User: The target is a putative anti-sigma regulatory factor, a serine/threonine protein kinase from Sphingomonadaceae.

Target: MDCDYERTLANGRAGFPSFLEDIEAYLESADLPLDVLTKVMIVFDELVSNILEHGKEQDMPRITACLRVGNGEVAVDLIDNGRPFDPLSLETPDTSLSVEEREIGGLGIHIVRRIMDRVEYAREGECNRLRFAKKLPLG

Starting nanobody, numbered sequentially: QLQLVESGGGLVQAGGSLRLSCTASGSDFNMGWFRQGPGKEREFVASIRRLSGRTYYVDSVKGRFTISRDNAKNTLYLQMNSLKSEDTAVYYCAALGINLGEYEIHWGKGTRVTVSS

Predicted complex (target, then binder):
Amino acid sequence: MDCDYERTLANGRAGFPSFLEDIEAYLESADLPLDVLTKVMIVFDELVSNILEHGKEQDMPRITACLRVGNGEVAVDLIDNGRPFDPLSLETPDTSLSVEEREIGGLGIHIVRRIMDRVEYAREGECNRLRFAKKLPLG
Amino acid sequence: QLQLVESGGGLVQAGGSLRLSCTASGSDFNMGWFRQGPGKEREFVASIRRLSGRTYYVDSVKGRFTISRDNAKNTLYLQMNSLKSEDTAVYYCAALGINLGEYEIHWGKGTRVTVSS
Repeated sequence: MDCDYERTLANGRAGFPSFLEDIEAYLESADLPLDVLTKVMIVFDELVSNILEHGKEQDMPRITACLRVGNGEVAVDLIDNGRPFDPLSLETPDTSLSVEEREIGGLGIHIVRRIMDRVEYAREGECNRLRFAKKLPLG
Repeated sequence: QLQLVESGGGLVQAGGSLRLSCTASGSDFNMGWFRQGPGKEREFVASIRRLSGRTYYVDSVKGRFTISRDNAKNTLYLQMNSLKSEDTAVYYCAALGINLGEYEIHWGKGTRVTVSS
């Protein structure tokens, strides 16, 4: 699997800010529309935050981001060596929330599915894989 | 139980500034500001992330608005500079709490901002 950019977070919460900063710098260099870049970064922050919060202090997972920009989209694989954990399962399956509440951006895991075009999780061997993608506007 | 109390809205001339505040009864949440303009749907304005410490802004306010929080006072702020008529809206403080297996979205009652030309 070829990545245009790969970044690994190996020092848990302490490395999280620089991990996001480096990914943002790459996406800026890839000339993404600003709204797409912002949405992708919000999703990164949300998903990785949940992976890190699920991890125990003594067993924090190693998380690798693999980014691909091309073919009309930005696509990301997040691969971690932690225990089985699907952050997407934190959504409320019963949609008792109001339409207003479900339209909120920038907060919580429920926004991931609203602002990305594809989102999926799989447990593959000893690793979790989260995949998300956002289509790029034609112009 | 999380409670959110907004303040700081009002009438201001275009080009002016306002600072919104939102006092929370806790601090272990991602927090943000949303707004609903006349005849429009509620939209995201800015958020500050608990774990990463990062801030995010909708494009239309970037460079003009600054979100911050004071964890000692459990208070979220939105500094709004260079206000424009399109910034007229009811501004809502929001927090998302995740309690064992549940999502809870907590909204303030909103504070009205009117920008006159």

All structures and binding effects here are computed, not measured.

Binder Arg49 forms salt bridges with target Asp45 and Glu46, and binder Arg50 with target Glu53. Does the Arg49→Thr, Arg50→His mutant hold on as well as before?

Reply: No, it is predicted to hold on far less well, with no reliable placement. Losing the salt bridges is a plausible cause. The starting design remains the current lead.

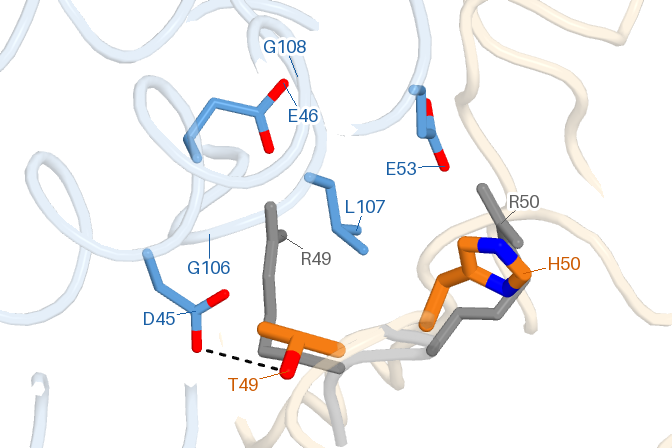
Arg49→Thr and Arg50→His near target Asp45, Glu46 and Glu53, with old side chains gray, new ones orange and target residues blue. In every panel, a dashed line is a polar contact in that particular model; the text follows the consensus of the predictions, so the two can differ.

User: Describe the effect on affinity of Arg49→Tyr with Tyr103→Gln. The arginine pairs with two acids, while the original tyrosine lies against target residues 90–92, Gly108 and Ile109.

Reply: Predicted affinity rises sharply, making this the current lead. Tyr49 rests against target Asp45 and hydrogen-bonds to Glu46. Gln103 keeps a bond to the target's Ile109 backbone and adds bonds to Asn50 and the Glu91 backbone. Either change could be responsible.

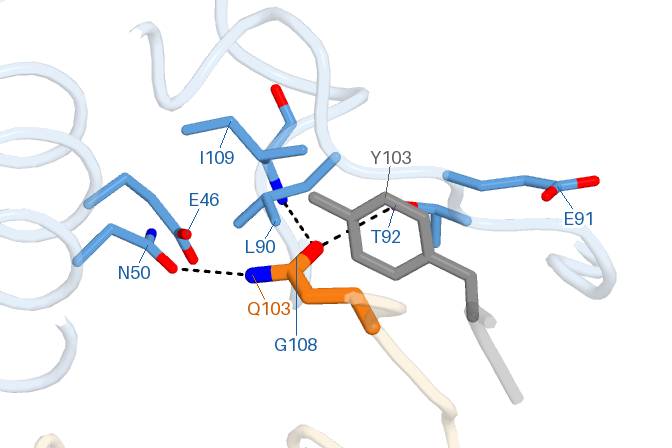
Tyr103→Gln among target Asn50, Leu90, Glu91 and Ile109.

User: Binder Leu96 touches target Leu107 and Gly108. Does Leu96→His weaken or strengthen the association?

Reply: Neither, in the prediction, so leucine stays. Histidine hydrogen-bonds to target Glu46 and the Gly108 backbone, but the binder shifts, losing Phe44 contacts and Gln103's bond to target Asn50. Gains and losses may cancel.

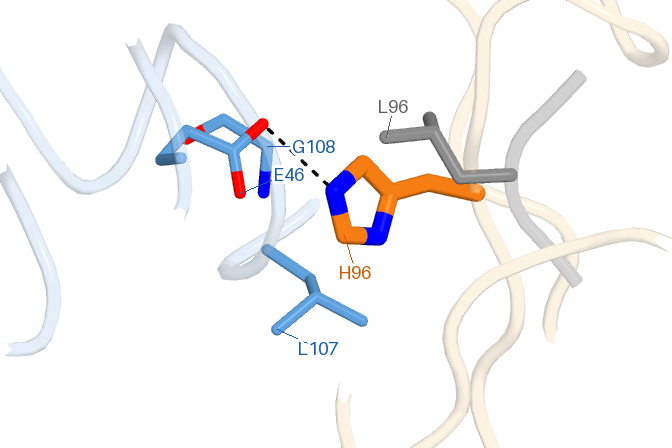
Leu96→His beside target Glu46, Leu107 and Gly108.

User: Would Leu96→Phe, against that same loop, be worth keeping?

Reply: No, predicted binding declines. The ring touches target Leu107 but not Gly108, and binder Phe44 leaves target Gly105 and Gly106 as the pose shifts. Phenylalanine may be too bulky here.

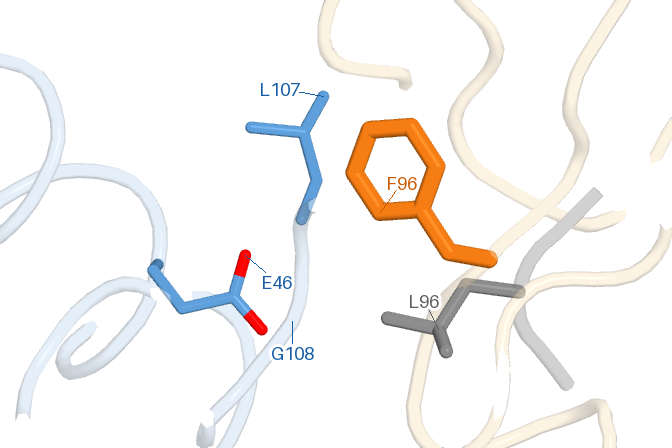
Leu96→Phe beside target Leu107 and Gly108.

User: Binder Tyr49 contacts target Asp45 and Glu46. Is the binder improved by Tyr49→Arg?

Reply: It appears not; modelled binding worsens greatly. The salt bridges return, but binder Gln103 loses its bond to target Asn50 and its packing against Ile109. Despite the nearby acids, tyrosine seems to suit the surrounding contacts better.

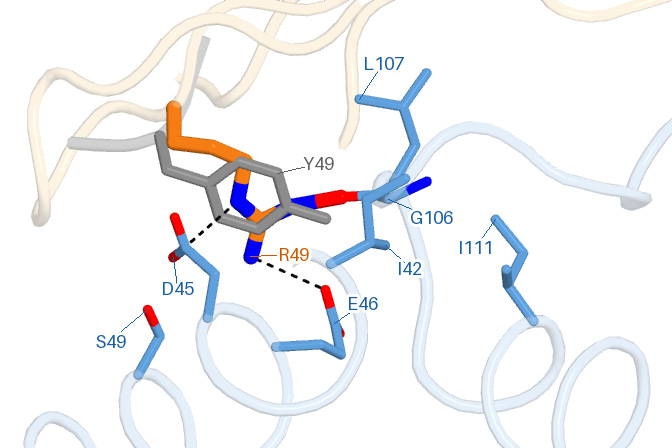
Tyr49→Arg near target Asp45, Glu46 and Gly106.

User: Binder Arg50 pairs with target Glu53, Ser52 touches target Phe16 and bonds to Asp45, and Glu102 sits near target Glu91. With Arg50→Lys, Ser52→Glu and Glu102→Asn, does the mutant hold on as well?

Reply: No, its predicted grip is much weaker, and its position is uncertain. Glutamate beside target Asp45 could be repelled, though the three changes are not separated.

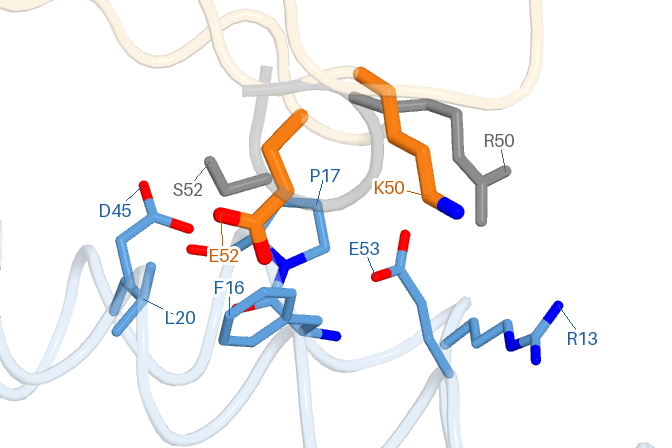
Ser52→Glu and Arg50→Lys, overlaid on the earlier design's pose, near target Phe16, Asp45 and Glu53.

User: Binder Gln103 bonds to target Asn50 and the Ile109 backbone, and Ile105 touches target Thr92. How does affinity respond to Gln103→Leu with Ile105→Leu?

Reply: Predicted affinity falls steeply. In a shifted pose, Leu103 touches only target Leu90, while Leu105 meets target Gly106 and Leu107. Leucine's side chain cannot hydrogen-bond as glutamine's does, which probably contributes.

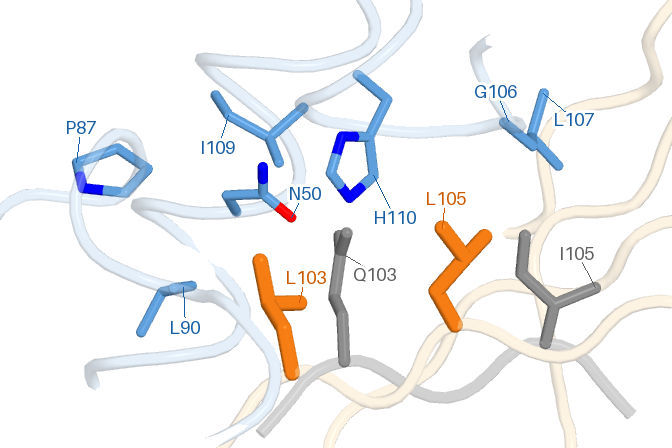
Gln103→Leu and Ile105→Leu near target Asn50, Leu90 and Leu107.

User: Do Ser47→Glu, Tyr49→Arg and Glu102→Asp weaken or strengthen the association? The serine grazes target Gly106 and Leu107, the tyrosine bonds to target Glu46, and the glutamate lies near target Glu91.

Reply: They are predicted to weaken it. Arg49 regains its salt bridges, the new acids make little contact, and binder Gln103 again loses target Asn50. The decline is smaller than with arginine alone, for reasons the contacts leave unclear.

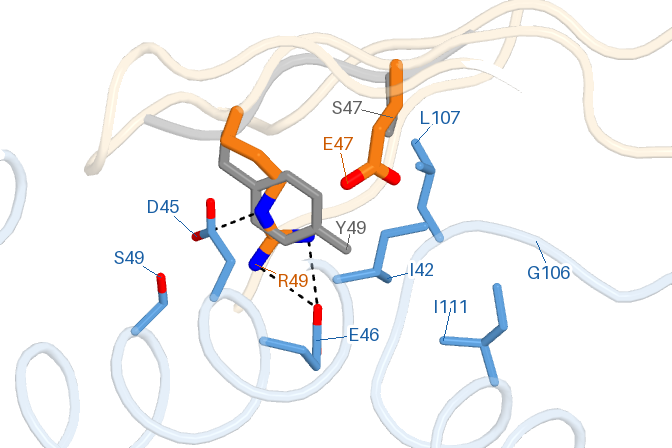
Tyr49→Arg and Ser47→Glu near target Asp45, Glu46 and Leu107.

User: Binder Ser52 sits against target Phe16 and bonds to Asp45. Would Ser52→His be worth adopting?

Reply: No, computed binding drops heavily, and no dependable pose emerges. The space probably fits a small hydroxyl group better than a ring.

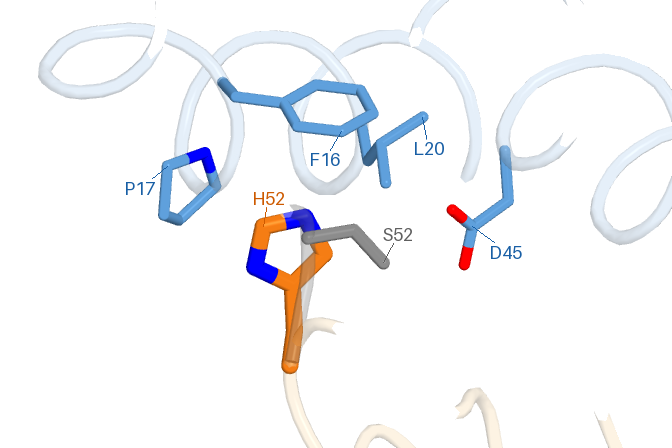
Ser52→His beside target Phe16 and Asp45.

User: Binder Leu100 makes no lasting contact with the target. Is Leu100→Gly an improvement?

Reply: It appears so; predicted binding improves, and this becomes the current lead. Glycine makes no lasting contact either, so contacts do not explain the gain. It may let the binder's loop bend more favorably.

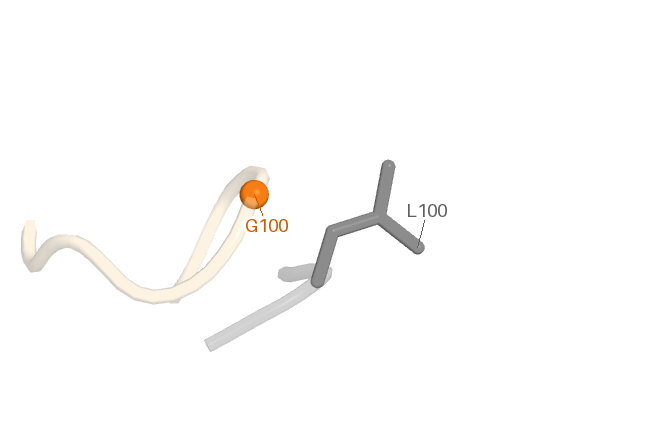
Leu100→Gly, with no target residue close enough to draw.

User: Binder Met31 grazes target Leu107, Ser52 bonds to target Asp45, and Glu102 now touches target Pro93. Does the binder hold on as well after Met31→Ile, Ser52→Leu and Glu102→Tyr?

Reply: No, it is expected to hold on much less well, and cannot be placed reliably. Enlarging residue 52 is again a suspect, although the other changes may contribute.

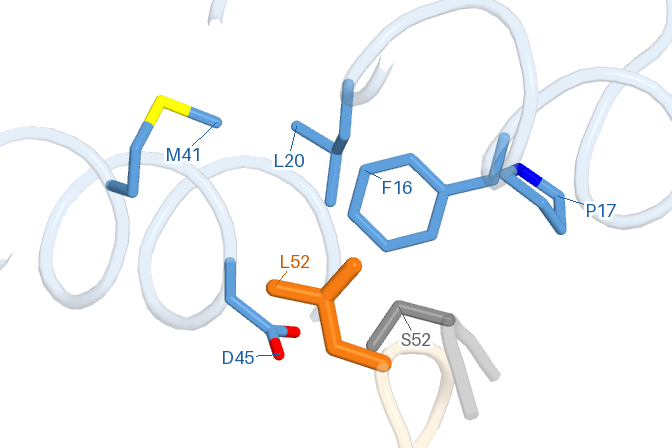
Ser52→Leu near target Phe16, Leu20 and Asp45.

User: Binder Gln103 bonds to target Asn50 and the backbones of Leu90 and Ile109. Describe what Gln103→Tyr does to affinity.

Reply: Predicted affinity falls sharply. Tyrosine still leans on target Leu90 and Ile109 but makes none of those bonds, suggesting that packing alone cannot replace glutamine's polar contacts.

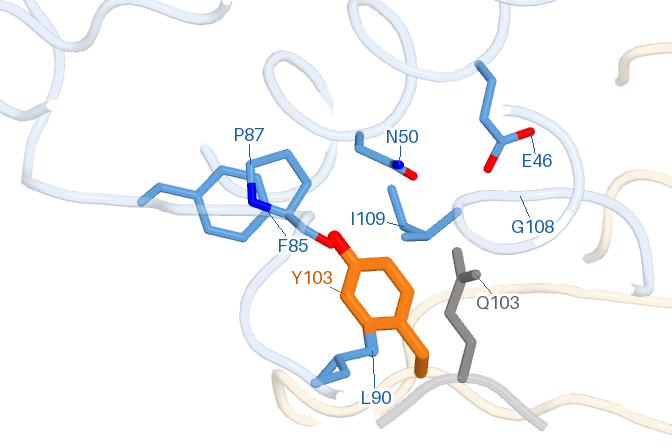
Gln103→Tyr among target Asn50, Leu90 and Ile109.

User: Binder Arg54 touches target Leu20 and pairs with Glu24, while Ile105 touches target Leu97. Do Arg54→Leu and Ile105→Asp weaken or strengthen the association?

Reply: They greatly weaken it in the prediction, leaving no trustworthy pose. Removing a salt bridge and placing a charge beside a hydrophobic residue could both be costly.

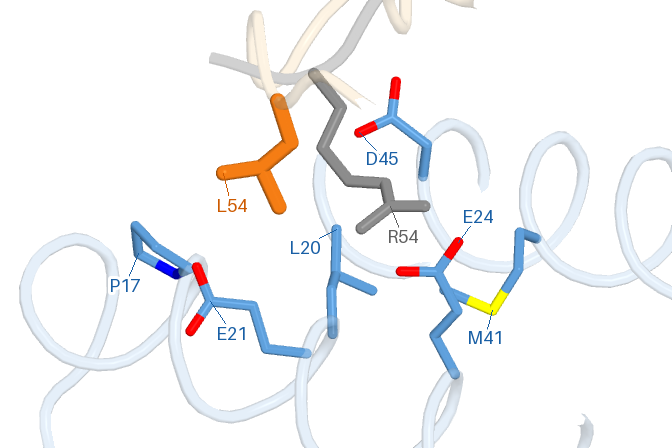
Arg54→Leu near target Leu20 and Glu24.

User: Would Tyr49→Met, Arg54→Tyr and Glu102→Ala be worth keeping? The old residues' contacts include target Glu46, Glu24 and Pro93, respectively.

Reply: No, predicted binding declines steeply. The pose shifts, Met49 touches target Glu46 without a hydrogen bond, Tyr54 trades the Glu24 salt bridge for a hydrogen bond, and Ala102 hardly reaches the target. New packing apparently fails to compensate, though no single change can be blamed.

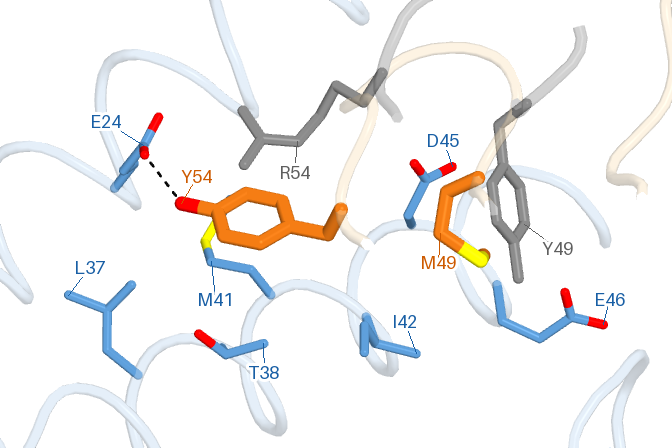
Tyr49→Met and Arg54→Tyr near target Glu24, Met41, Asp45 and Glu46.

User: Is the binder improved by Gln103→Tyr with Ile105→Leu? The glutamine bonds to target Asn50, and the isoleucine touches target Leu97.

Reply: It appears not; modelled binding is far worse. Leu105 keeps the Leu97 contact, and Tyr103 bonds to the target's Ile109 backbone but not to Asn50. As with tyrosine alone, losing glutamine is the likely cost.

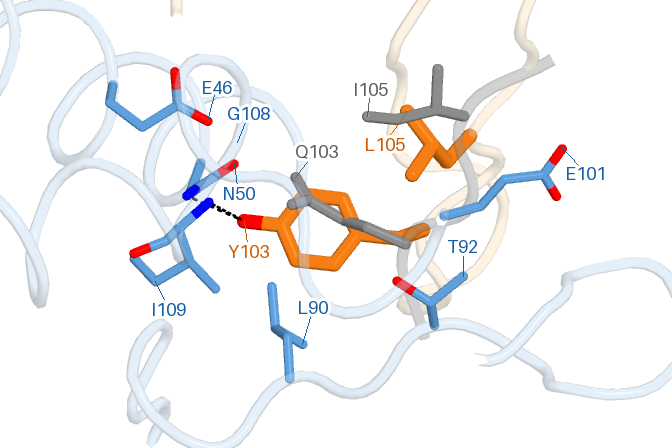
Gln103→Tyr and Ile105→Leu near target Asn50, Leu90 and Ile109.

User: Binder Asn30 grazes target Leu107, Asn99 has no stable partner, and Ile105 touches target Leu97. Does the Asn30→Ser, Asn99→Glu, Ile105→Leu mutant hold on as well?

Reply: Yes, and even better in the prediction, so it becomes the current lead. Ser30 and Glu99 add no contacts, but binder Leu105 and Tyr49 now meet target Leu107, and Gln103 gains a bond to target Glu46. This closer fit may explain the gain, which belongs to the three changes together.

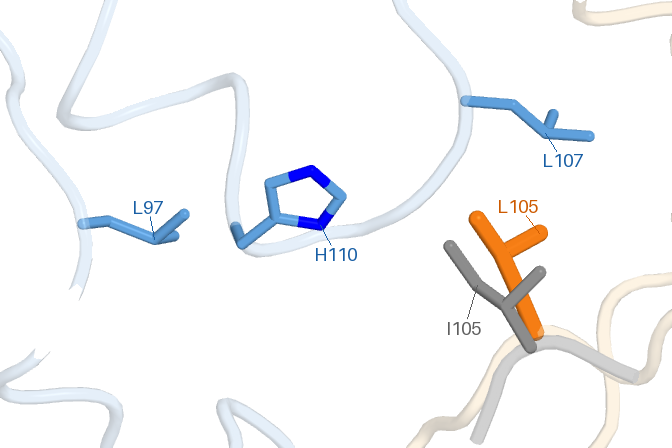
Ile105→Leu near target Leu97, Leu107 and His110.

User: Binder Tyr49 bonds to target Glu46, Tyr56 to target Asp45 and the Met41 backbone, and Gln103 to target Glu46, Asn50 and nearby backbone. Describe how affinity responds to Tyr49→Arg, Tyr56→Ile and Gln103→Phe.

Reply: Predicted affinity falls greatly, and the binder's placement is unclear, so the current lead stands. Isoleucine and phenylalanine lack hydrogen-bonding side chains, and arginine at 49 is unfavorable even alone, so all three changes may contribute.

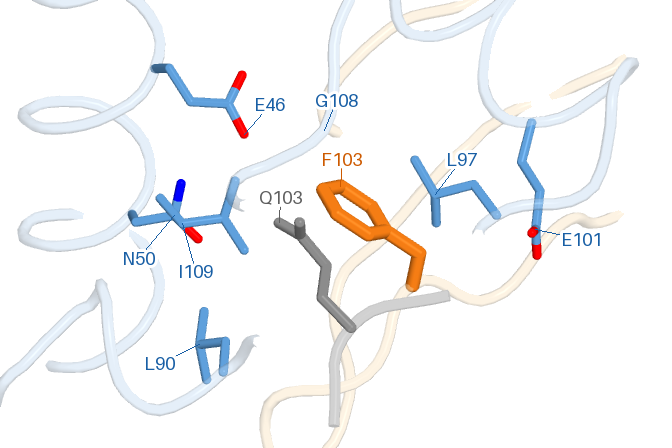
Gln103→Phe near target Glu46, Asn50, Leu90 and Ile109.

User: Which design is best overall, and what does this target want?

Reply: The current lead, which is predicted to bind far better than the start. It carries Asn30→Ser, Arg49→Tyr, Asn99→Glu, Leu100→Gly, Tyr103→Gln and Ile105→Leu, and its interface is modelled with confidence.

Final sequence: QLQLVESGGGLVQAGGSLRLSCTASGSDFSMGWFRQGPGKEREFVASIYRLSGRTYYVDSVKGRFTISRDNAKNTLYLQMNSLKSEDTAVYYCAALGIEGGEQELHWGKGTRVTVSS

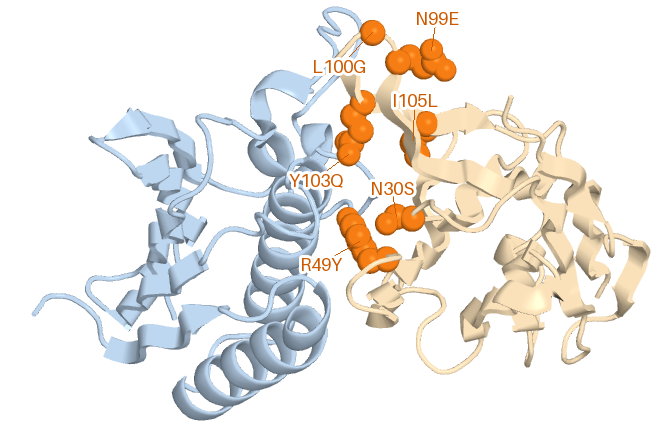
The final complex, with the target pale blue, the binder pale orange and side chains that differ from the start as orange spheres.

The predictions most clearly favor tyrosine at binder position 49, against target Asp45 and Glu46, and glutamine at 103, bonding to target Glu46, Asn50 and nearby backbone. Reverting either alone sharply lowers computed binding. The predictions also favor a small hydrogen-bonding serine at 52, beside target Phe16 and Asp45.

Binder Arg50 and Arg54 supply salt bridges to target Glu53 and Glu24, and binder Tyr56 bonds to target Asp45, though all three are only changed in combinations. Binder Leu51 lies against the target's helices and is never varied. The target's Gly105–Gly108 loop is met by hydrophobic binder residues: Phe34, Phe44, Leu96 and Leu105. Glycine is preferred to leucine at binder position 100, though neither has a lasting partner on the target.

The predictions argue against arginine at 49, larger residues at 52, phenylalanine at 96, and aromatic rings or leucine at 103.